How does a small protein hold on to a surface that water already suits so well? This site on FlgD, a flagellar hook assembly protein from Pannonibacter, is mostly strands and loops, with serines, threonines and acidic side chains scattered around a few aromatic and aliphatic ones. A binder has to compensate every polar group it takes out of water, while fitting the shape of the surface.

The target sequence is: MSANVASVISSSGLGYLGQTVEAYGNTNTLTDGSATWGYTLDQSAESVTISIYDESGTKVWSGEGGTEAGSHSFTWDGTTTSGTQLEDGGVYTISISATDSSGSEIDGTTTVKGTVTGVDTSGTSSVLKIGGASVLVSNVISIG

The starting binder, an 88-residue miniprotein, is: DLIRAFNFDGALNMVARMRDGDYTYEAYLFRDEDDGKVKRSFQTNVYGPDGRMLFQKNIKLDSDDDVTEEDFEKAFEELKKKWKKKLQ

In silico complex, binder last:
Amino acid sequence: MSANVASVISSSGLGYLGQTVEAYGNTNTLTDGSATWGYTLDQSAESVTISIYDESGTKVWSGEGGTEAGSHSFTWDGTTTSGTQLEDGGVYTISISATDSSGSEIDGTTTVKGTVTGVDTSGTSSVLKIGGASVLVSNVISIG
Amino acid sequence: DLIRAFNFDGALNMVARMRDGDYTYEAYLFRDEDDGKVKRSFQTNVYGPDGRMLFQKNIKLDSDDDVTEEDFEKAFEELKKKWKKKLQ
Repeated sequence: MSANVASVISSSGLGYLGQTVEAYGNTNTLTDGSATWGYTLDQSAESVTISIYDESGTKVWSGEGGTEAGSHSFTWDGTTTSGTQLEDGGVYTISISATDSSGSEIDGTTTVKGTVTGVDTSGTSSVLKIGGASVLVSNVISIG
Repeated sequence: DLIRAFNFDGALNMVARMRDGDYTYEAYLFRDEDDGKVKRSFQTNVYGPDGRMLFQKNIKLDSDDDVTEEDFEKAFEELKKKWKKKLQ
């Protein structure tokens, strides 16, 4: 088994600074009036509810999402359900609830998309910062 | 089995993560509001050794605002159970 330069750079996370990444995870930062997540449904749903939680774990927004099997993109404009505009810099976490016509849960996964503003190597695993939000380097899917 | 609780989002969001075998388990603490009552829940995730998210589940807690390390441990055990069931 041999290591290569790309694997070493990816492990350290320093090569991601300033790059826009997509990574498995739930937490993103409201930046320039928006925050973008992806979600993937294992099969088509009857209903998808998207919920956004603030740093205290309080739900600030909830709405309907796309129901077809496969990947979806969701961009939140930073407004609460009551219509209040939240300011840039805040950290928010997504939760997806997808159900079939029987009310049974449909499995899926989520991603976050954002620009890496920092790298934290102080813990046991390197962490990328997307504003105030964090993702593990190992969770990154793509750069672009 | 390695069980750890740590907060890497600072004091505002409680996050715990643990590695157990080939998998990494993660839990975020939420305050849900249903029928005028505040309830706590965990958004929980399973990641494989390659960093791919394999499974996620929201796990509800009964009616307690104070969350302890034992609550995270119970959530991780429930998550592992649900994940193992899905593998079959």

All structures here are computed, and each effect on binding reflects a model's judgment of the interface, with nothing measured. Every design is made from, and compared with, the best one so far, called the working design.

Given F8H, the first design is expected to bind about as well as the starting one. Phe8, in a binder loop, rests against the target's Ser134, while histidine finds no lasting partner. That contact apparently contributes little, and the working design keeps phenylalanine.

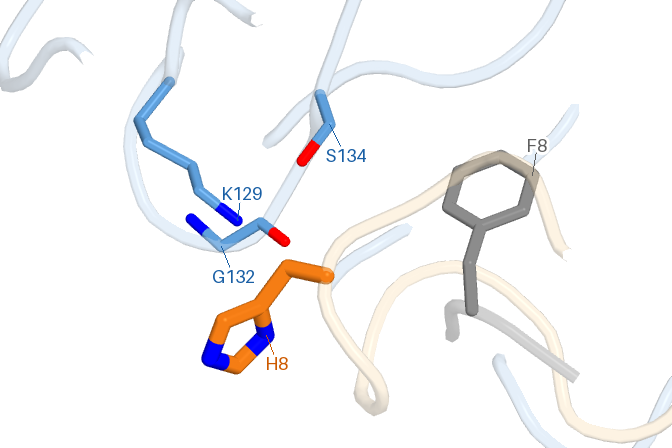
F8H near the target's Lys129, Gly132 and Ser134, with the old binder overlaid on the new pose, the old side chain gray, the new one orange and target residues blue. The close-ups each come from a single predicted structure, whose polar contacts are dashed; the text follows the consensus of the predictions, so the two can differ.

Once N58V is made, the binder is predicted to grip the target more tightly. Position 58, on the fourth strand, only grazes the target's Ser95 with either side chain. Elsewhere, binder Tyr28 gains a hydrogen bond to target Thr27 and binder Met53 reaches target Thr110, while binder Arg17 and Tyr47 lose packing against target Leu136 and Asn139, respectively. Valine favors strand geometry, so it may help by steadying the binder's sheet. This becomes the working design.

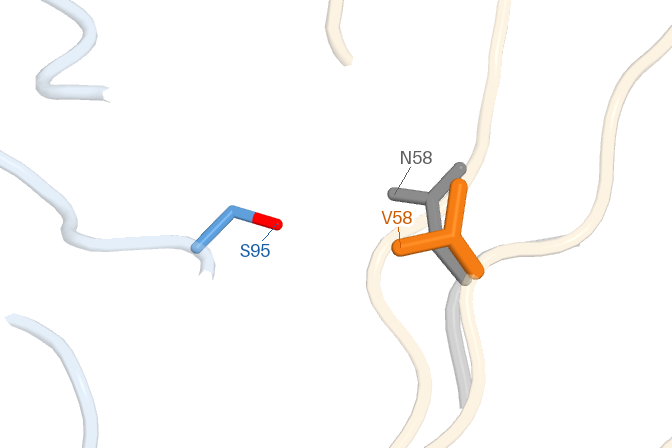
N58V beside the target's Ser95.

Next comes N13I, and predicted affinity worsens. In a binder loop, Asn13 lies against the target's Glu55, and their backbones share a hydrogen bond. Isoleucine keeps both interactions and adds packing on target Asp54 and Thr93, but binder Tyr28 loses its hold on target Asn26 and Thr27. The extra local contact may come at the expense of the fit nearby.

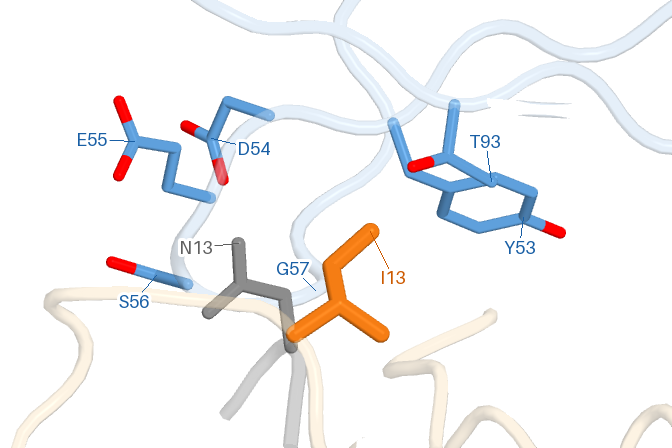
N13I with the target's loop from Asp54 to Gly57, plus Tyr53 and Thr93.

Against this target, Q56D makes for a far worse binder in the prediction. Gln56, on the binder's fourth strand, only brushes the target's Asn26, Ile96, Gly108 and Thr110. With aspartate, the complex cannot be placed reliably, so there are no new contacts to read. Plausibly, a short, negative side chain is unwelcome against an already acidic surface.

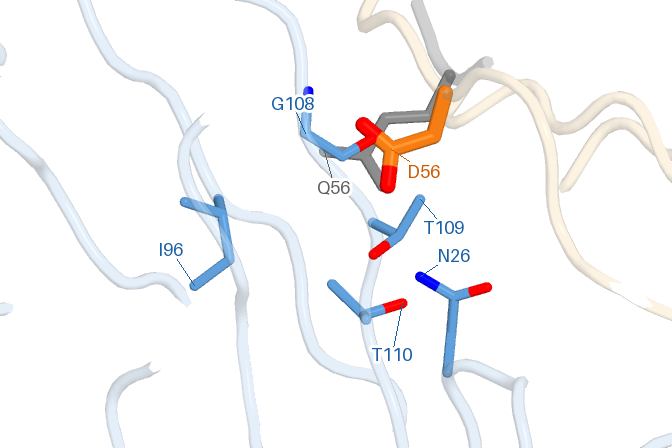
Q56D with the target's Asn26, Ile96 and Gly108 to Thr110.

The design combining F6N and K57N is expected to show weaker binding. Binder loop position 6 makes no stable target contact before or after. Lys57, on the fourth strand, forms a salt bridge with the target's Glu105, which the shorter, neutral asparagine hardly reaches. Binder Tyr47 regains target Asn139, but binder Tyr28 loses its bond to target Thr27. The missing charge pair is the likelier cause, although the two changes are not separated.

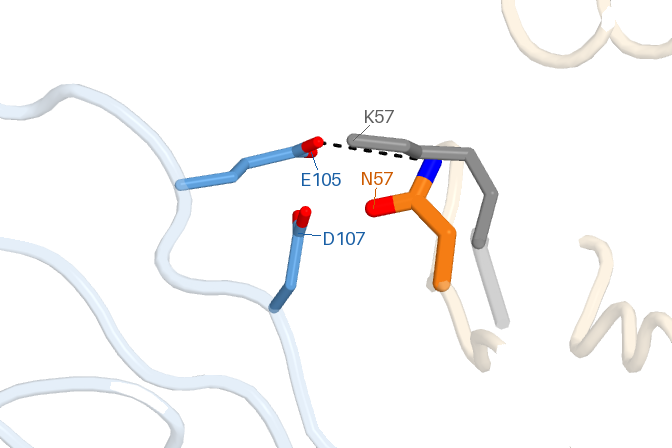
K57N near the target's Glu105 and Asp107.

Given F6W, the design should equal the working design in predicted binding. Neither ring engages the target consistently, which probably explains why the extra bulk is tolerated. The binder's Lys86 loses its salt bridge to the target's Asp42 without evident cost, and the change is left behind.

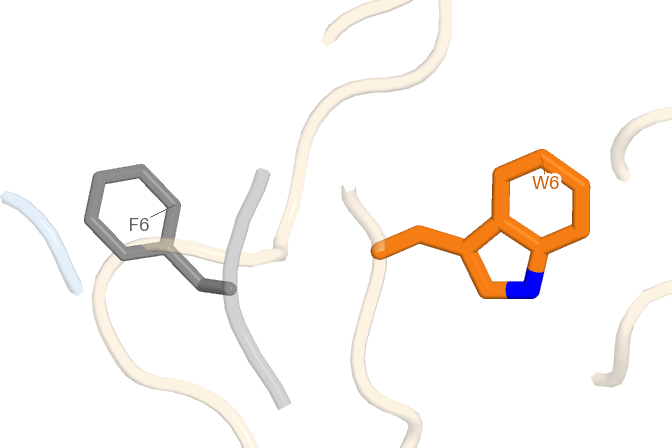
F6W with the old binder overlaid on the new pose and no target residue close enough to draw.

With R52L in place, the modelled grip becomes much looser. Arg52, in a binder loop, both packs against the target's Tyr24 and hydrogen-bonds to it. Leucine keeps only the packing, and the binder's links from Tyr28 to target Thr27 and from Met53 to target Thr110 disappear too. A branched, wholly nonpolar side chain may suit this spot less than a flexible one with a polar tip.

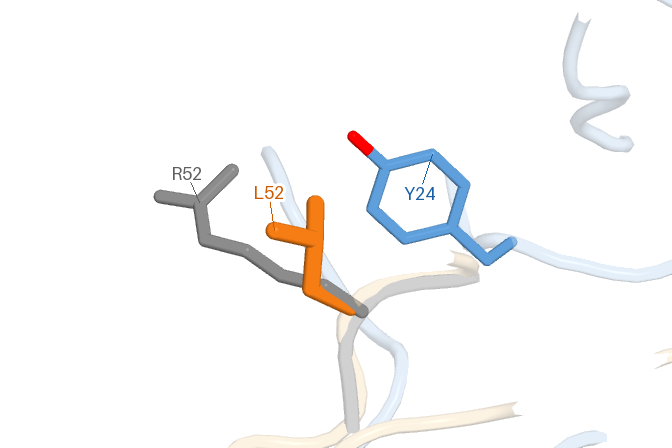
R52L against the target's Tyr24.

For M18R, computed affinity goes down. Neither methionine nor arginine at this position on the binder's first strand stays in touch with the target, though binder Asn13 stops packing on target Glu55. The contacts offer little explanation, and an effect on the binder's own fold is only a guess.

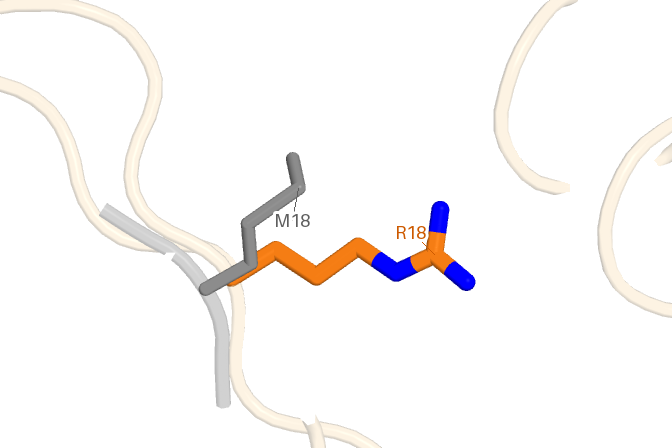
M18R, with no target residue near enough to be shown.

Together, F30Q and R52Q make for a worse predicted binder. Phe30, on the binder's second strand, packs on the target's Tyr53 and Thr93. Glutamine stays against that tyrosine and hydrogen-bonds to it, but loses the threonine. Binder Gln52 still lies on target Tyr24, without arginine's hydrogen bond. A new backbone bond from binder Gln56 to target Gly108 and a salt bridge from binder Lys82 to target Asp107 do not make up the difference. Either change could be responsible.

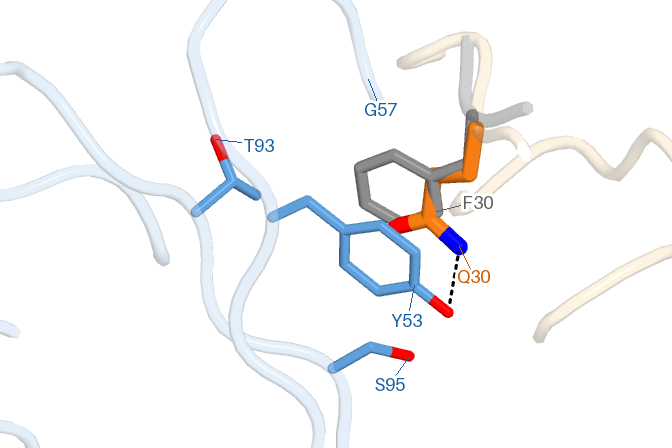
F30Q with the target's Tyr53, Gly57, Thr93 and Ser95.

The F55Y design is expected to bind on par with the working design. Both rings, on the binder's fourth strand, pack against the target's Asp107. The added hydroxyl finds no hydrogen-bond partner on the target and seems to make no difference, so phenylalanine stays.

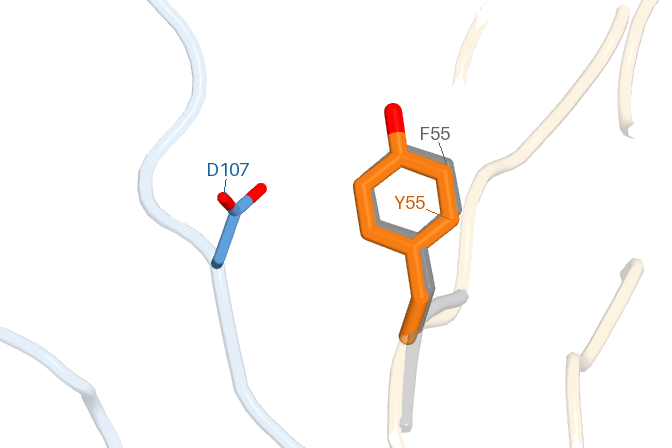
F55Y beside the target's Asp107.

Given F30W and M53Y, the design is expected to fall far short of the working design. Before the changes, binder Phe30 covers target Tyr53 and Thr93, while the binder's loop residue Met53 fits against target Tyr24, Gly25, Thr109 and Thr110. Afterward, no dependable arrangement of the complex emerges. Both replacements are bulkier, so crowding is a reasonable inference, but it cannot be pinned on either one.

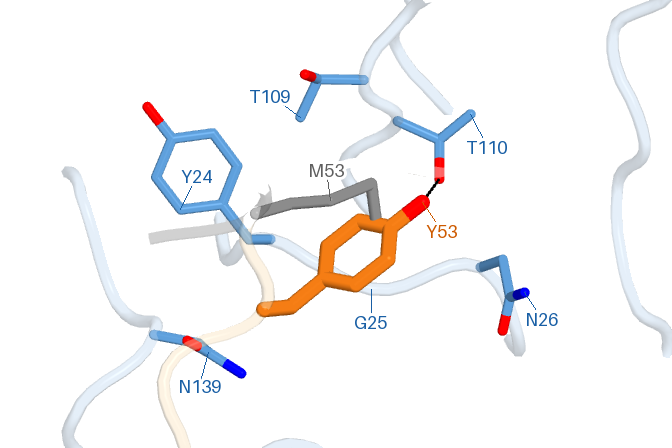
M53Y among the target's Tyr24 to Asn26, Thr109, Thr110 and Asn139.

Once Q56H is made, the predicted hold on the target loosens. Where glutamine touches lightly, histidine packs on target Ile96 and Thr109 and hydrogen-bonds to the backbone of target Gly108. Binder Arg31 also gains a backbone bond to target Lys59. However, binder Tyr28, Met53 and Lys86 lose target Thr27, Thr110 and Asp42, respectively. Accommodating the ring may shift the rest of the interface, so a residue can look better locally while the design suffers.

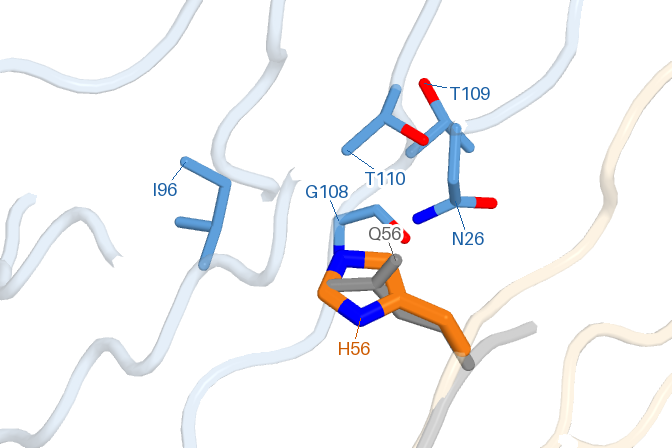
Q56H with the target's Asn26, Ile96 and Gly108 to Thr110.

The next change is L12T, and modelled affinity declines. Leu12, in a binder loop, packs on the target's Ser56 and shares a backbone hydrogen bond with it. Threonine gives up both and lies against target Thr27, which no longer bonds to binder Tyr28. Binder Gln43, Tyr47 and Gln56 pick up contacts, but these apparently cannot replace leucine's attachment to the target loop.

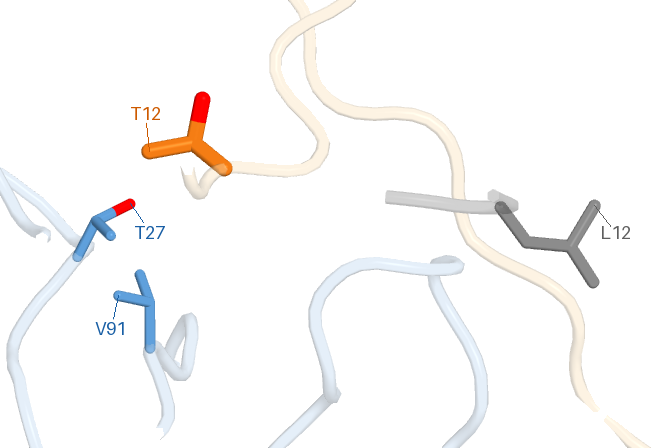
L12T near the target's Thr27 and Val91, with the old binder overlaid on the new pose.

Pairing R31K with R52Q leaves the binder about unchanged in predicted strength, and neither change is kept. Position 31, on the second strand, bonds to the target's Gly57 through its backbone, which lysine does equally well. Binder Gln52 again packs on target Tyr24 without the hydrogen bond, and binder Asn13 gains contact with target Ser56. That bond to the tyrosine therefore looks dispensable. This also casts suspicion on F30Q in the earlier pair, without proving the case.

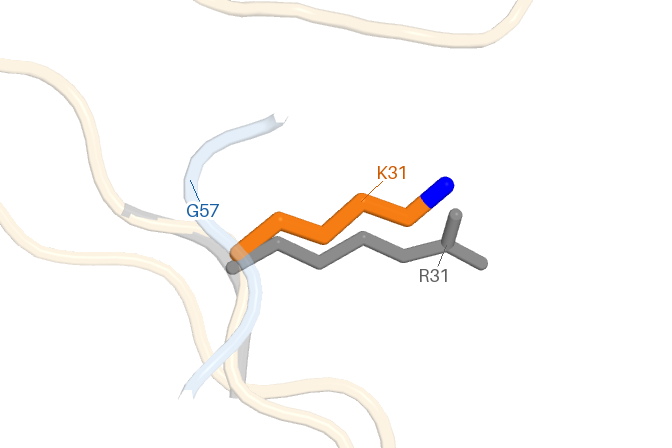
R31K next to the target's Gly57.

The design carrying F30V and R52W is predicted to show far weaker binding. No trustworthy model of the complex results, so what becomes of the binder's contacts with target Tyr53, Thr93 and Tyr24 is unknown. Valine may be too small to replace the phenyl ring, tryptophan may be too bulky and hydrophobic for position 52, or both may be true.

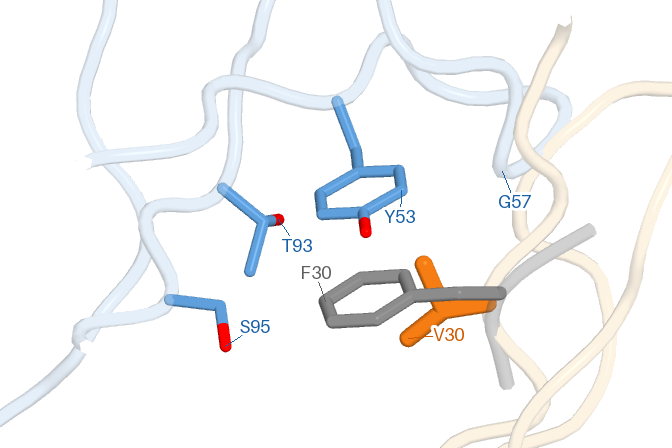
F30V overlaid on the earlier design's pose, with the target's Tyr53, Gly57, Thr93 and Ser95.

Given Q56R and K57R, predicted binding drops far below that of the working design. Binder Arg56 packs on target Ile96 and bonds to its backbone, while binder Arg57 lies against target Glu105 and moves the salt bridge to Asp107. Binder Phe8, Leu12 and Tyr47 gain packing, but the same contacts of binder Tyr28, Met53 and Lys86 vanish as with Q56H. That resemblance hints at position 56, though neither change is isolated. Extra positive charge evidently need not help against an acidic target.

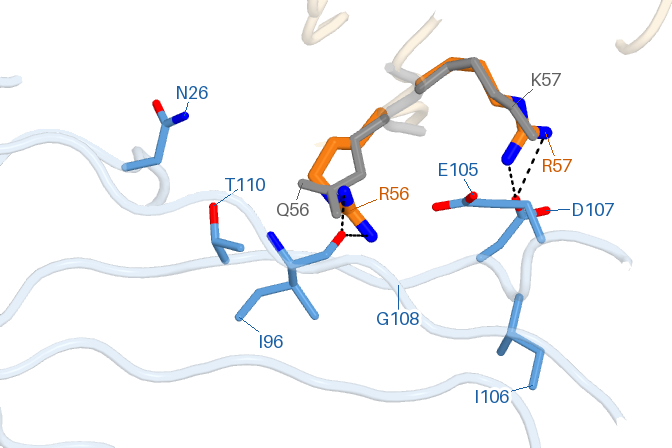
Q56R and K57R with the target's Asn26, Ile96, Glu105 to Gly108 and Thr110.

Once N13P and L87R are made, the binder is expected to hold the target more tightly. Proline lacks an amide hydrogen, and the backbone bond from position 13 to target Glu55 disappears, leaving light touches on target Asp54, Glu55, Gly57 and Thr93. Position 87, in the binder's helix, has no persistent target contact either way. Binder Tyr28 switches its hydrogen bond from target Thr27 to Asn26, and binder Tyr47 regains target Asn139, while binder Met53 and Phe55 leave target Thr110 and Asp107. Proline may stiffen the loop usefully, or arginine may add distant attraction, but the credit cannot be divided. Both pass into the working design.

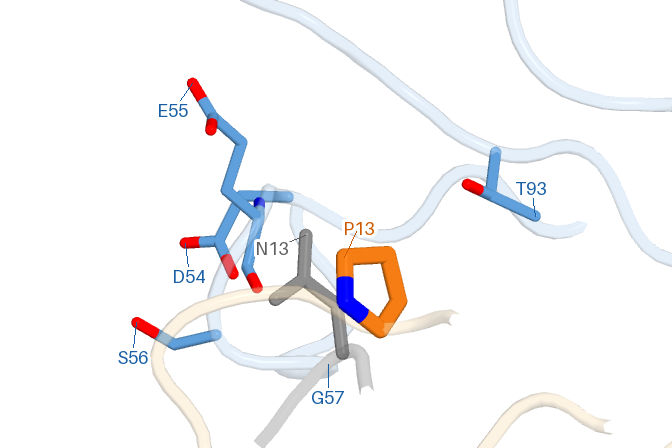
N13P beside the target's Asp54 to Gly57 and Thr93.

With K57D, computed affinity worsens. Binder Lys57 now forms salt bridges with both Glu105 and Asp107 of the target, and aspartate maintains no contact at all. Binder Lys86 also loses target Asp42. Repulsion between like charges is the natural reading, consistent with the earlier result for the pair containing K57N.

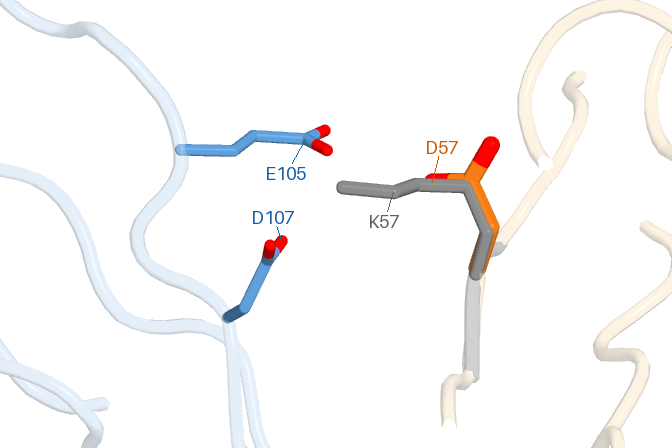
K57D near the target's Glu105 and Asp107.

The best design overall carries N58V, N13P and L87R. Its complex is modelled with confidence, and it is predicted to bind far better than the starting design.

Its sequence is: DLIRAFNFDGALPMVARMRDGDYTYEAYLFRDEDDGKVKRSFQTNVYGPDGRMLFQKVIKLDSDDDVTEEDFEKAFEELKKKWKKKRQ

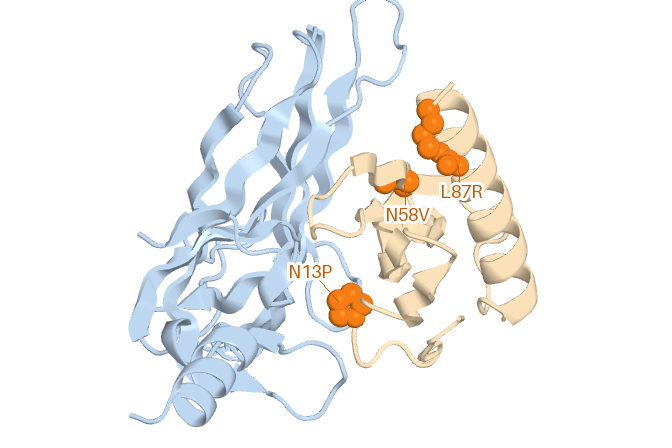
The final complex, with the target pale blue, the binder pale orange and side chains that differ from the start as orange spheres.

The predictions favor a binder that covers both of the site's tyrosines with moderately sized side chains. Binder Phe30 packs on target Tyr53, Thr93 and Ser95, while binder Tyr47, Arg52 and Met53 gather around target Tyr24. Position 52 appears to need a flexible, polar side chain such as arginine or glutamine. Phenylalanine at 30 and methionine at 53 are the safest choices, although their replacements appear only in pairs.

Polar contacts complete the interface. Binder Tyr28 and Asn45 hydrogen-bond to target Asn26, and binder Gln43 to target Ser95. The backbones of binder Leu12 and Arg31 hold the target loop running from Glu55 to Lys59, with leucine preferred to threonine at 12, and binder Asp32 engages target Tyr53 and Lys59. The target's acidic Asp42, Glu105 and Asp107 are met by binder lysines at 57 and 86.

The models also favor valine at binder position 58, proline at 13 together with arginine at 87, and keeping Met18 and Gln56. They argue against an acid at 56 or 57, leucine at 52, isoleucine at 13, and larger side chains that win local contacts while disturbing the wider fit.